# Side-chain recognition between a nanobody and an Asgard SCP2 domain

The target was an SCP2 domain-containing protein from the Asgard group.

Target sequence: MEEMLGMTTKKETIEELENARKELLTEENQKDLKGWTRVVQFHFKDIDEYWHFEVNDGVPGPLVNEEADDADIRIKMDEDVFLGIMAGEINRMKAFTSGKVKVKAALKDISKLTKFM

Starting nanobody, numbered sequentially like the target: QVQLQESGGGLVQAGGSLRLSCVASGRSIEESIMVWFRQAPGKERKFVAAILLDDTFYAESVKGRFTISRDNAKNTVHLQMNSLKPEDTAVYYCHSFESGDPPGYWGKGTQVTVSS

Structure prediction before any mutation:
Amino acid sequence: MEEMLGMTTKKETIEELENARKELLTEENQKDLKGWTRVVQFHFKDIDEYWHFEVNDGVPGPLVNEEADDADIRIKMDEDVFLGIMAGEINRMKAFTSGKVKVKAALKDISKLTKFM
Amino acid sequence: QVQLQESGGGLVQAGGSLRLSCVASGRSIEESIMVWFRQAPGKERKFVAAILLDDTFYAESVKGRFTISRDNAKNTVHLQMNSLKPEDTAVYYCHSFESGDPPGYWGKGTQVTVSS
Repeated sequence: MEEMLGMTTKKETIEELENARKELLTEENQKDLKGWTRVVQFHFKDIDEYWHFEVNDGVPGPLVNEEADDADIRIKMDEDVFLGIMAGEINRMKAFTSGKVKVKAALKDISKLTKFM
Repeated sequence: QVQLQESGGGLVQAGGSLRLSCVASGRSIEESIMVWFRQAPGKERKFVAAILLDDTFYAESVKGRFTISRDNAKNTVHLQMNSLKPEDTAVYYCHSFESGDPPGYWGKGTQVTVSS
């Protein structure tokens, strides 16, 4: 029943969030993520939906459909902007510099975001 | 607290080159996302190039012609502009991007005019 309430977030968006989360588990990324402990949050502002996952020593936990209490990395955009970036149709740096994507995070964490967006 | 000062603009013939500089004070550019924008008369500001740590990013219209770089010792970002075209005519702005919060810090701009 709770999945029915979450249907304002598109299936494709949830799939791409899962892809981003799982990308951290690749051997390539695991080398760079040792000791990296963060809470990563996406806020889709047009539908006012929050998703987050925790990362503990590089290992991502499950995707959660709620606002985190204290996220280290906060990413905010419209849902279609996220999908466009993930599809390679929207230039992510142009979106970032134009304000279509807002990120609150340390600079090195922003750099790591490119690993799953 | 952060101040940005652009320089190096001017009048140049098509096919020529210019090197823009942006000197920052009050904050290390090493810890910022540094961006060049440009604004032609009557148009909105448009993204040109950005530097984030060791990564550089370019608008499609300038890729291969412009190069962004930084000199951390001088707290300065550069934009090397080669093969200039009349459509590159604009005021060029340096911007120090503060993550998550609009606006960041803007320079006053430097005029680049490319004659045919």

All structures and outcomes described here were computed rather than measured, and remain plausible but untested predictions.

## 1. Gly100Ser/Pro102Thr

Gly100Ser/Pro102Thr, in the binder's CDR3, was computed to be favorable, and this mutant became the parent. Gly100 had formed a backbone hydrogen bond with Val103 in a target strand, whereas Ser100 only grazed that residue. Binder Ser99 also lost its hydrogen bond to the target's Ala105 backbone, and neither Pro102 nor Thr102 made lasting contact. The contacts did not explain the gain, and neither mutation could be credited alone.

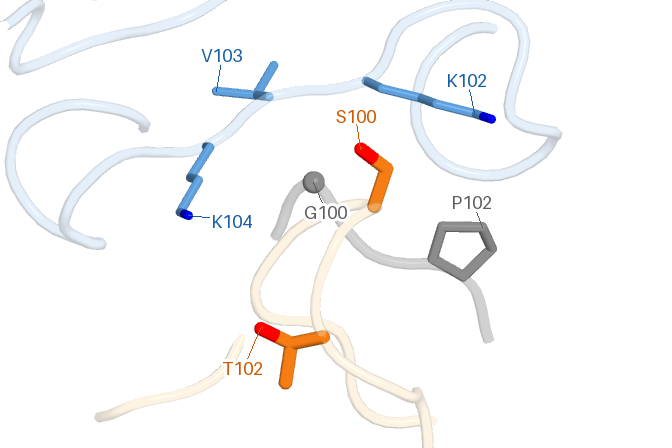
Gly100Ser/Pro102Thr near target Lys102, Val103 and Lys104, with old side chains in gray, new ones in orange and target residues in blue. Dashes in these pictures mark polar contacts in a single prediction; only those that persist from model to model count as bonds in the text.

## 2. Ser32Arg/Phe97Arg

Ser32Arg/Phe97Arg was predicted to destabilize the complex and was set aside. In CDR1, Arg32 touched target Leu107 as lightly as serine had. In CDR3, Arg97 still packed against target Thr97 and added a hydrogen bond to its backbone, while binder Ser100 gained contact with target Phe96. Adding positive charge opposite a lysine-rich surface may have outweighed these gains.

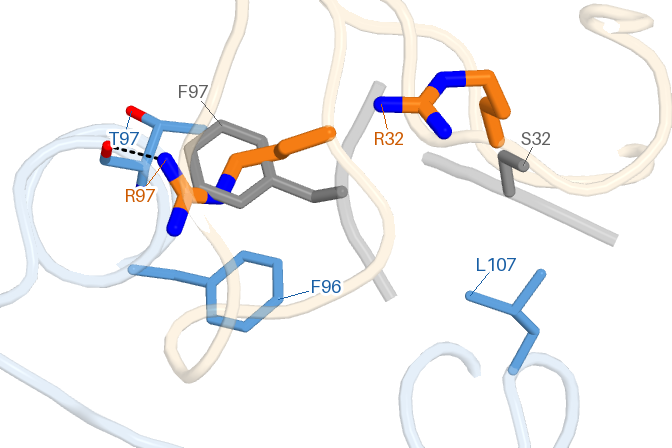
Ser32Arg/Phe97Arg with target Phe96, Thr97 and Leu107.

## 3. Leu52Ile/Phe97Ile

The Leu52Ile/Phe97Ile mutant was inferior by the score, so the parent stood. Leu52, in CDR2, had rested against Leu107, Ile110 and Ser111 of a target helix. Isoleucine, which branches closer to the backbone, no longer reached Ile110. Binder Ile97 kept the contact with target Thr97 and added Phe96. Poorer fit at position 52 was a possible cause, but the mutations were not separated.

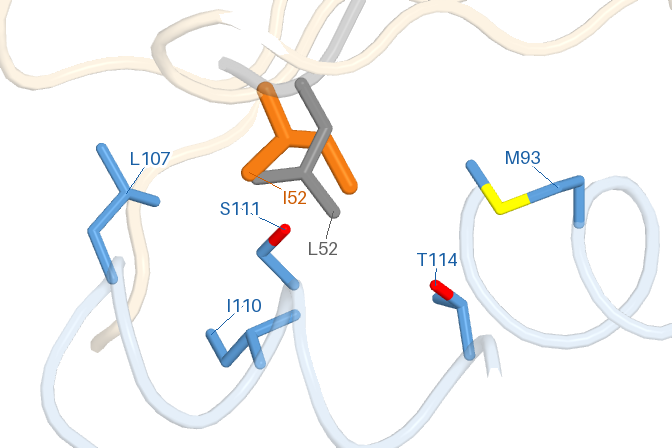
Leu52Ile with target Met93, Leu107, Ile110, Ser111 and Thr114.

## 4. Leu52Trp

With Leu52Trp, predicted affinity decreased sharply, and the parent was kept. The mutant could not be placed reliably on the target, so its contacts were unknown. The indole ring was probably too large for the space that leucine had filled against target Leu107, Ile110 and Ser111.

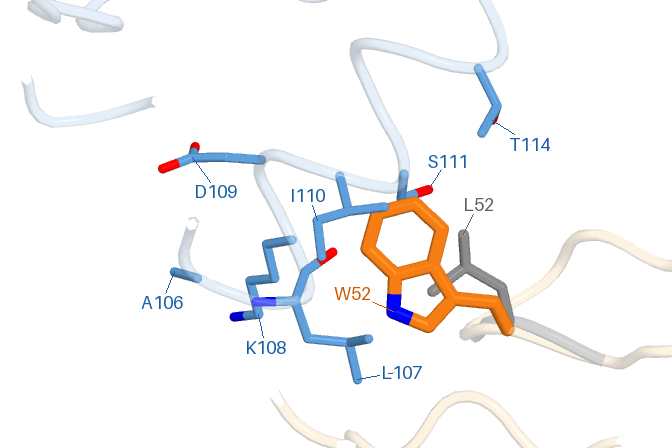
Leu52Trp superimposed on the parent's pose, beside target residues Ala106 to Ser111 and Thr114.

## 5. Ser32Val

Ser32Val was predicted to stabilize the complex and was carried forward. Like serine, valine only brushed target Leu107, although binder Ser100 now packed against target Val103. With no clear change in contact at the mutated site, the benefit may have been indirect, perhaps through the conformation of CDR1.

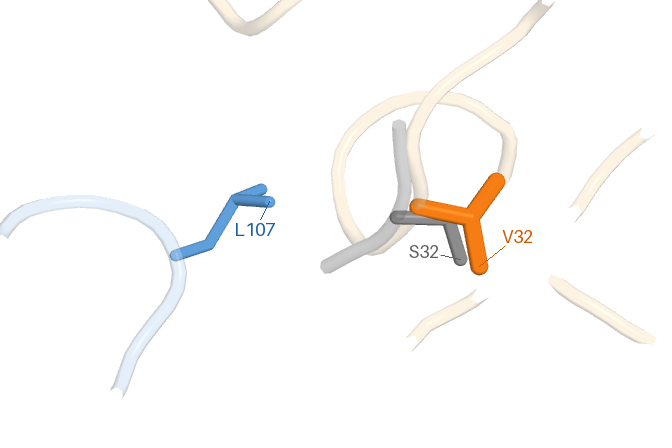
Ser32Val beside target Leu107.

## 6. Ser100Phe

Ser100Phe left predicted affinity essentially unchanged and was not adopted. Serine had packed against target Lys102 and Val103 and hydrogen-bonded to the Val103 backbone. Phenylalanine also bonded to that backbone, and packed against target Met93, Phe96, Thr97, Val103 and Ile110. Binder Ser99 and Asp101 gained backbone-directed hydrogen bonds to the same strand.

However, binder Ile33 and Phe97 both lost contact with target Phe96. The new ring appeared to displace existing packing, which could explain why its wider reach brought no net benefit.

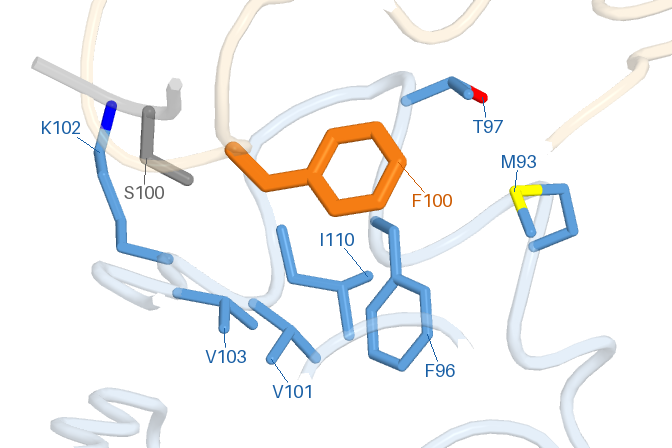
Ser100Phe among target Met93, Phe96, Thr97, Val101, Lys102, Val103 and Ile110.

## 7. Val32Tyr

Val32Tyr was superior by the score and gave the new parent. Tyrosine remained at the fringe of target Leu107, as valine had. Elsewhere, binder Asp55 lost a hydrogen bond to target Ser111, and binder Ser100 ceased to pack against target Val103. The contacts offered no reason for the improvement, though a larger uncharged side chain might have supported the binder's own loops.

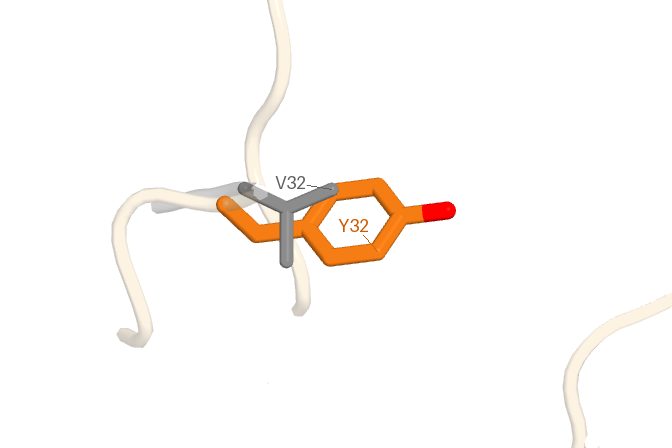
Val32Tyr, with no target residue near enough to be drawn.

## 8. Asp101Arg

Asp101Arg was computed to be strongly unfavorable and was dropped. The CDR3 aspartate had made only slight contact with target Lys104, yet the mutant had no dependable binding pose. Because charges act over a distance, reversing one near this lysine may have turned attraction into repulsion.

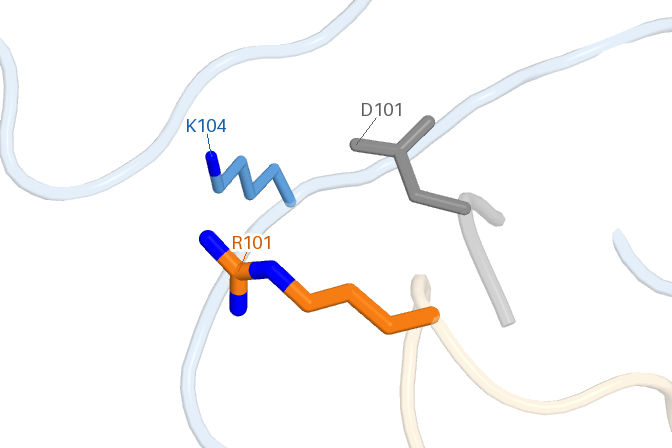
Asp101Arg overlaid on the parent's pose, near target Lys104.

## 9. Ile33Leu/Ser100Trp

Predicted affinity decreased greatly with Ile33Leu/Ser100Trp, and the parent was retained. In CDR1, Ile33 had spanned target Phe96 and Leu107, whereas Leu33 contacted Met93 and Phe96. Where Ser100 had merely grazed target Val103, Trp100 lay along Lys102, Val103 and Lys104 and hydrogen-bonded to the Val103 backbone.

Binder Leu53 also left target Leu107, and the salt bridge from binder Asp55 to target Lys115 disappeared. Contact with the strand seemed a poor exchange for the hold on this helix, though either mutation could have been responsible.

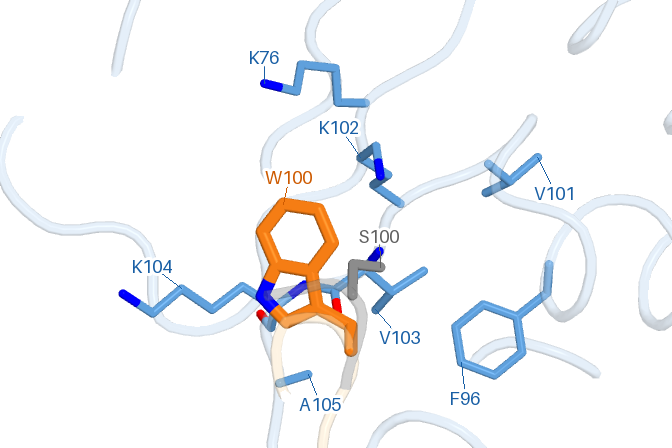
Ser100Trp with target Lys76, Phe96 and the stretch from Val101 to Ala105.

## 10. Leu52Thr

Leu52Thr was predicted to destabilize the complex severely and was not kept. Threonine packed against target Ser111 and hydrogen-bonded to it, but gave up leucine's contacts with Leu107 and Ile110. Binder Asp54 gained contact with Ser111, while the Asp55 salt bridge to target Lys115 was lost. The new hydrogen bond apparently could not replace nonpolar packing. Together with the tryptophan result, this suggested a site selective for both size and hydrophobicity.

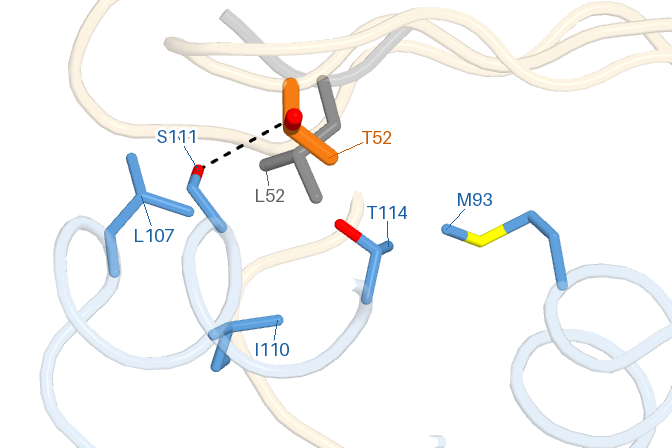
Leu52Thr facing target Met93, Leu107, Ile110, Ser111 and Thr114.

## 11. Phe97Arg

On its own, Phe97Arg was far inferior by the score, leaving the parent in place. The phenyl ring had covered target Phe96 and Thr97, but arginine hardly reached Thr97. Binder Ser100 gained contact with target Phe96, and binder Asp55 a hydrogen bond to target Ser111, without making up the loss. A flexible, charged chain seemed ill suited to this largely nonpolar patch, consistent with the earlier Ser32Arg/Phe97Arg mutant.

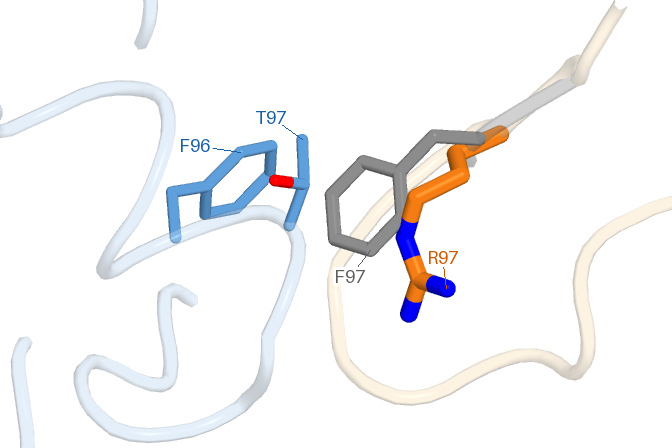
Phe97Arg opposite target Phe96 and Thr97.

## 12. Phe57Trp

Phe57Trp, in CDR2, was computed to be highly unfavorable and was discarded. Both rings packed against target Met93 and Thr114. Binder Asp55 gained a hydrogen bond to target Ser111, but binder Leu53 lost contact with target Leu107. The larger ring may have shifted CDR2, although these modest changes did not fully account for so large a penalty.

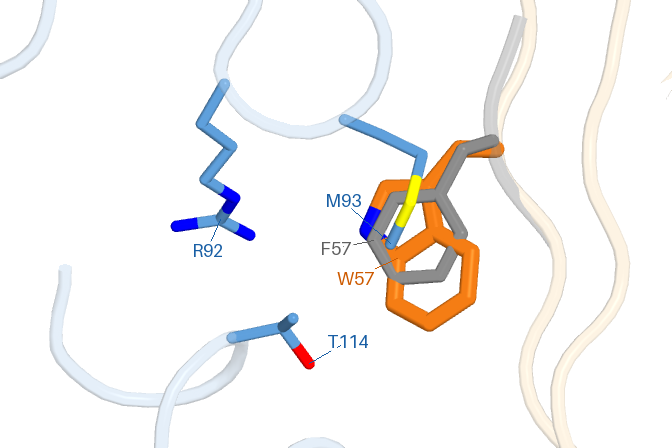
Phe57Trp beside target Arg92, Met93 and Thr114.

## 13. Ser99Asn

Ser99Asn was about equal to the parent by the score and was not taken up. Both small polar side chains made only glancing contact with target Val103, suggesting that this CDR3 position contributed little directly to the parent's interface.

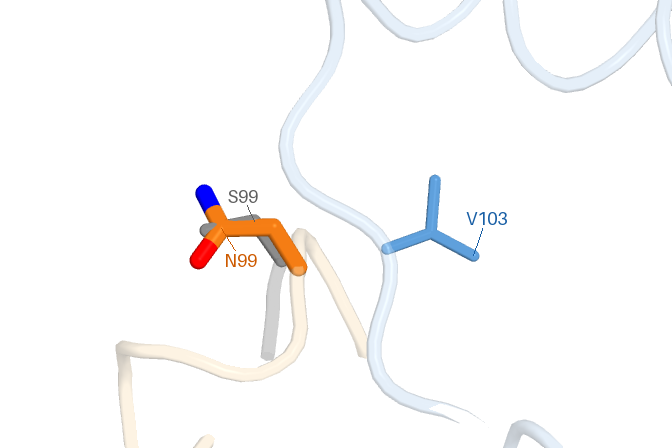
Ser99Asn near target Val103.

## 14. Tyr32Lys

Predicted affinity decreased steeply with Tyr32Lys, so tyrosine stayed. Both residues only skimmed target Leu107, but the salt bridge between binder Asp55 and target Lys115 was lost. Valine and tyrosine had each been gains here, whereas lysine and the arginine-containing double mutant were losses. The pattern suggested a preference for uncharged bulk over positive charge, even without close contact.

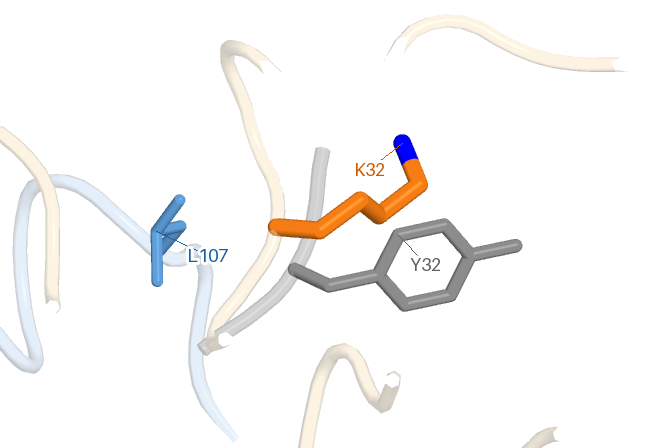
Tyr32Lys near target Leu107.

## 15. Leu52Tyr

Leu52Tyr was predicted to destabilize the complex greatly, and leucine was retained. As with tryptophan, no trustworthy pose emerged. A rigid aromatic ring probably could not fit where leucine met target Leu107, Ile110 and Ser111.

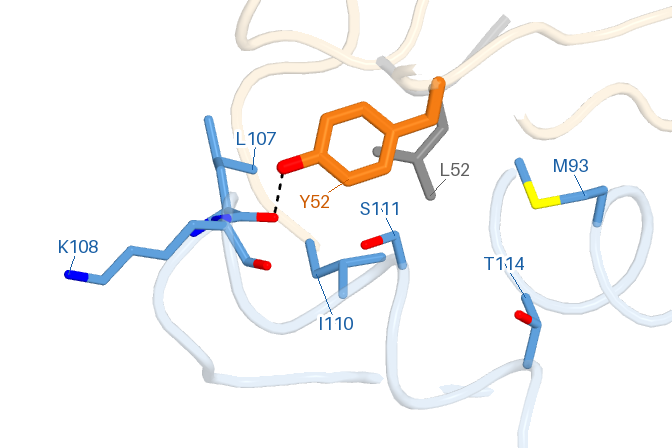
Leu52Tyr placed on the parent's pose, with target Met93, Leu107, Lys108, Ile110, Ser111 and Thr114.

## 16. Ala59Ser

Ala59Ser was computed to be roughly neutral, and the parent was unchanged. Either residue at this CDR2 position lay at the edge of Asn91, in a target loop, and the added hydroxyl found no partner on the target. Binder Val35 lost contact with target Thr97 at no evident net cost.

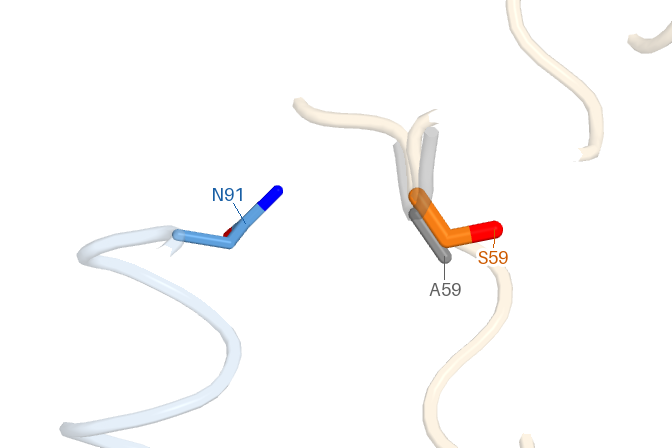
Ala59Ser beside target Asn91.

## 17. Ala50Tyr/Phe57His

Ala50Tyr/Phe57His, both in CDR2, was markedly inferior by the score and was not adopted. Tyr50 kept alanine's contact with target Met93 and hydrogen-bonded to Thr114. His57 surrendered phenylalanine's packing against Met93 and Thr114 and only brushed target Arg92.

The surrounding contacts rearranged. Binder Ile33 and Val35 gained target Met93, Val35 left target Thr97, and framework Phe37 replaced Phe47 against target Lys94. The backbone hydrogen bond from binder Tyr58 to target Asn91 was also lost. Crowding by tyrosine, weaker packing by histidine, or both could have been the cause.

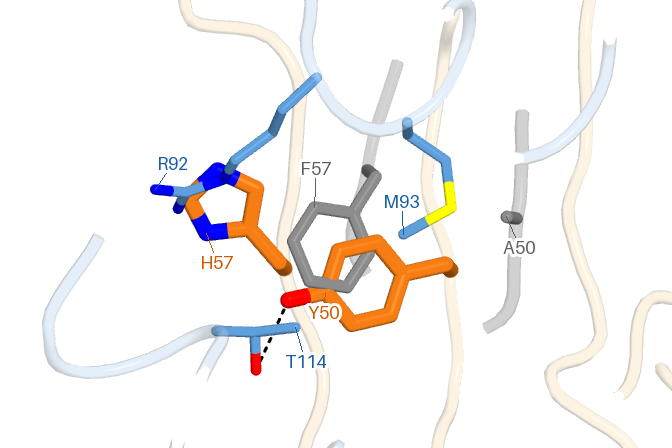
Ala50Tyr/Phe57His with target Arg92, Met93 and Thr114.

## The final design and the target's preferences

The best design overall was the mutant from section 7, which carried Ser32Tyr/Gly100Ser/Pro102Thr relative to the start. It was far superior to the starting nanobody by the score, and its interface was modelled with confidence.

Final sequence: QVQLQESGGGLVQAGGSLRLSCVASGRSIEEYIMVWFRQAPGKERKFVAAILLDDTFYAESVKGRFTISRDNAKNTVHLQMNSLKPEDTAVYYCHSFESSDTPGYWGKGTQVTVSS

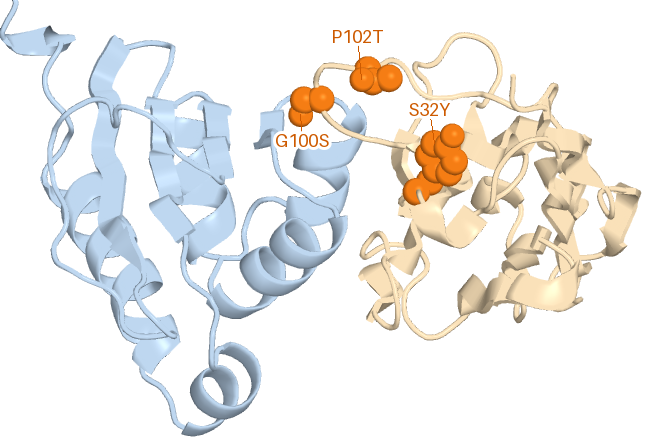
The final complex, with the target in pale blue, the binder in pale orange and side chains that differ from the start as orange spheres.

The predictions favored a largely hydrophobic surface laid across two target helices. On the first, target Met93, Lys94, Phe96 and Thr97 were covered by binder Ile33, Val35, Phe37, Phe47, Ala50, Phe57 and Phe97. On the second, target Leu107, Lys108, Ile110, Ser111 and Thr114 were met by binder Ile33, Leu52, Leu53 and Phe57. The Asp55 salt bridge to target Lys115 and the Tyr58 backbone hydrogen bond to target Asn91 completed the interface.

Within the binder, the predictions favored a medium-sized aliphatic residue at 52, with leucine the best tried, and phenylalanine at 57 and 97. Isoleucine at 33 and alanine at 50 were the safer choices, though each was replaced only in a double mutant. At the rim, the preference was for uncharged bulk at 32 and aspartate over arginine at 101, while 59 and 99 tolerated small polar substitutions. Extra bulk at 100 brought no computed gain.

The changes to avoid, by these predictions, were aromatic or small polar residues at 52, a larger ring at 57, and positive charge at 32, 97 or 101. New hydrogen bonds were no substitute for the existing nonpolar packing on the two helices.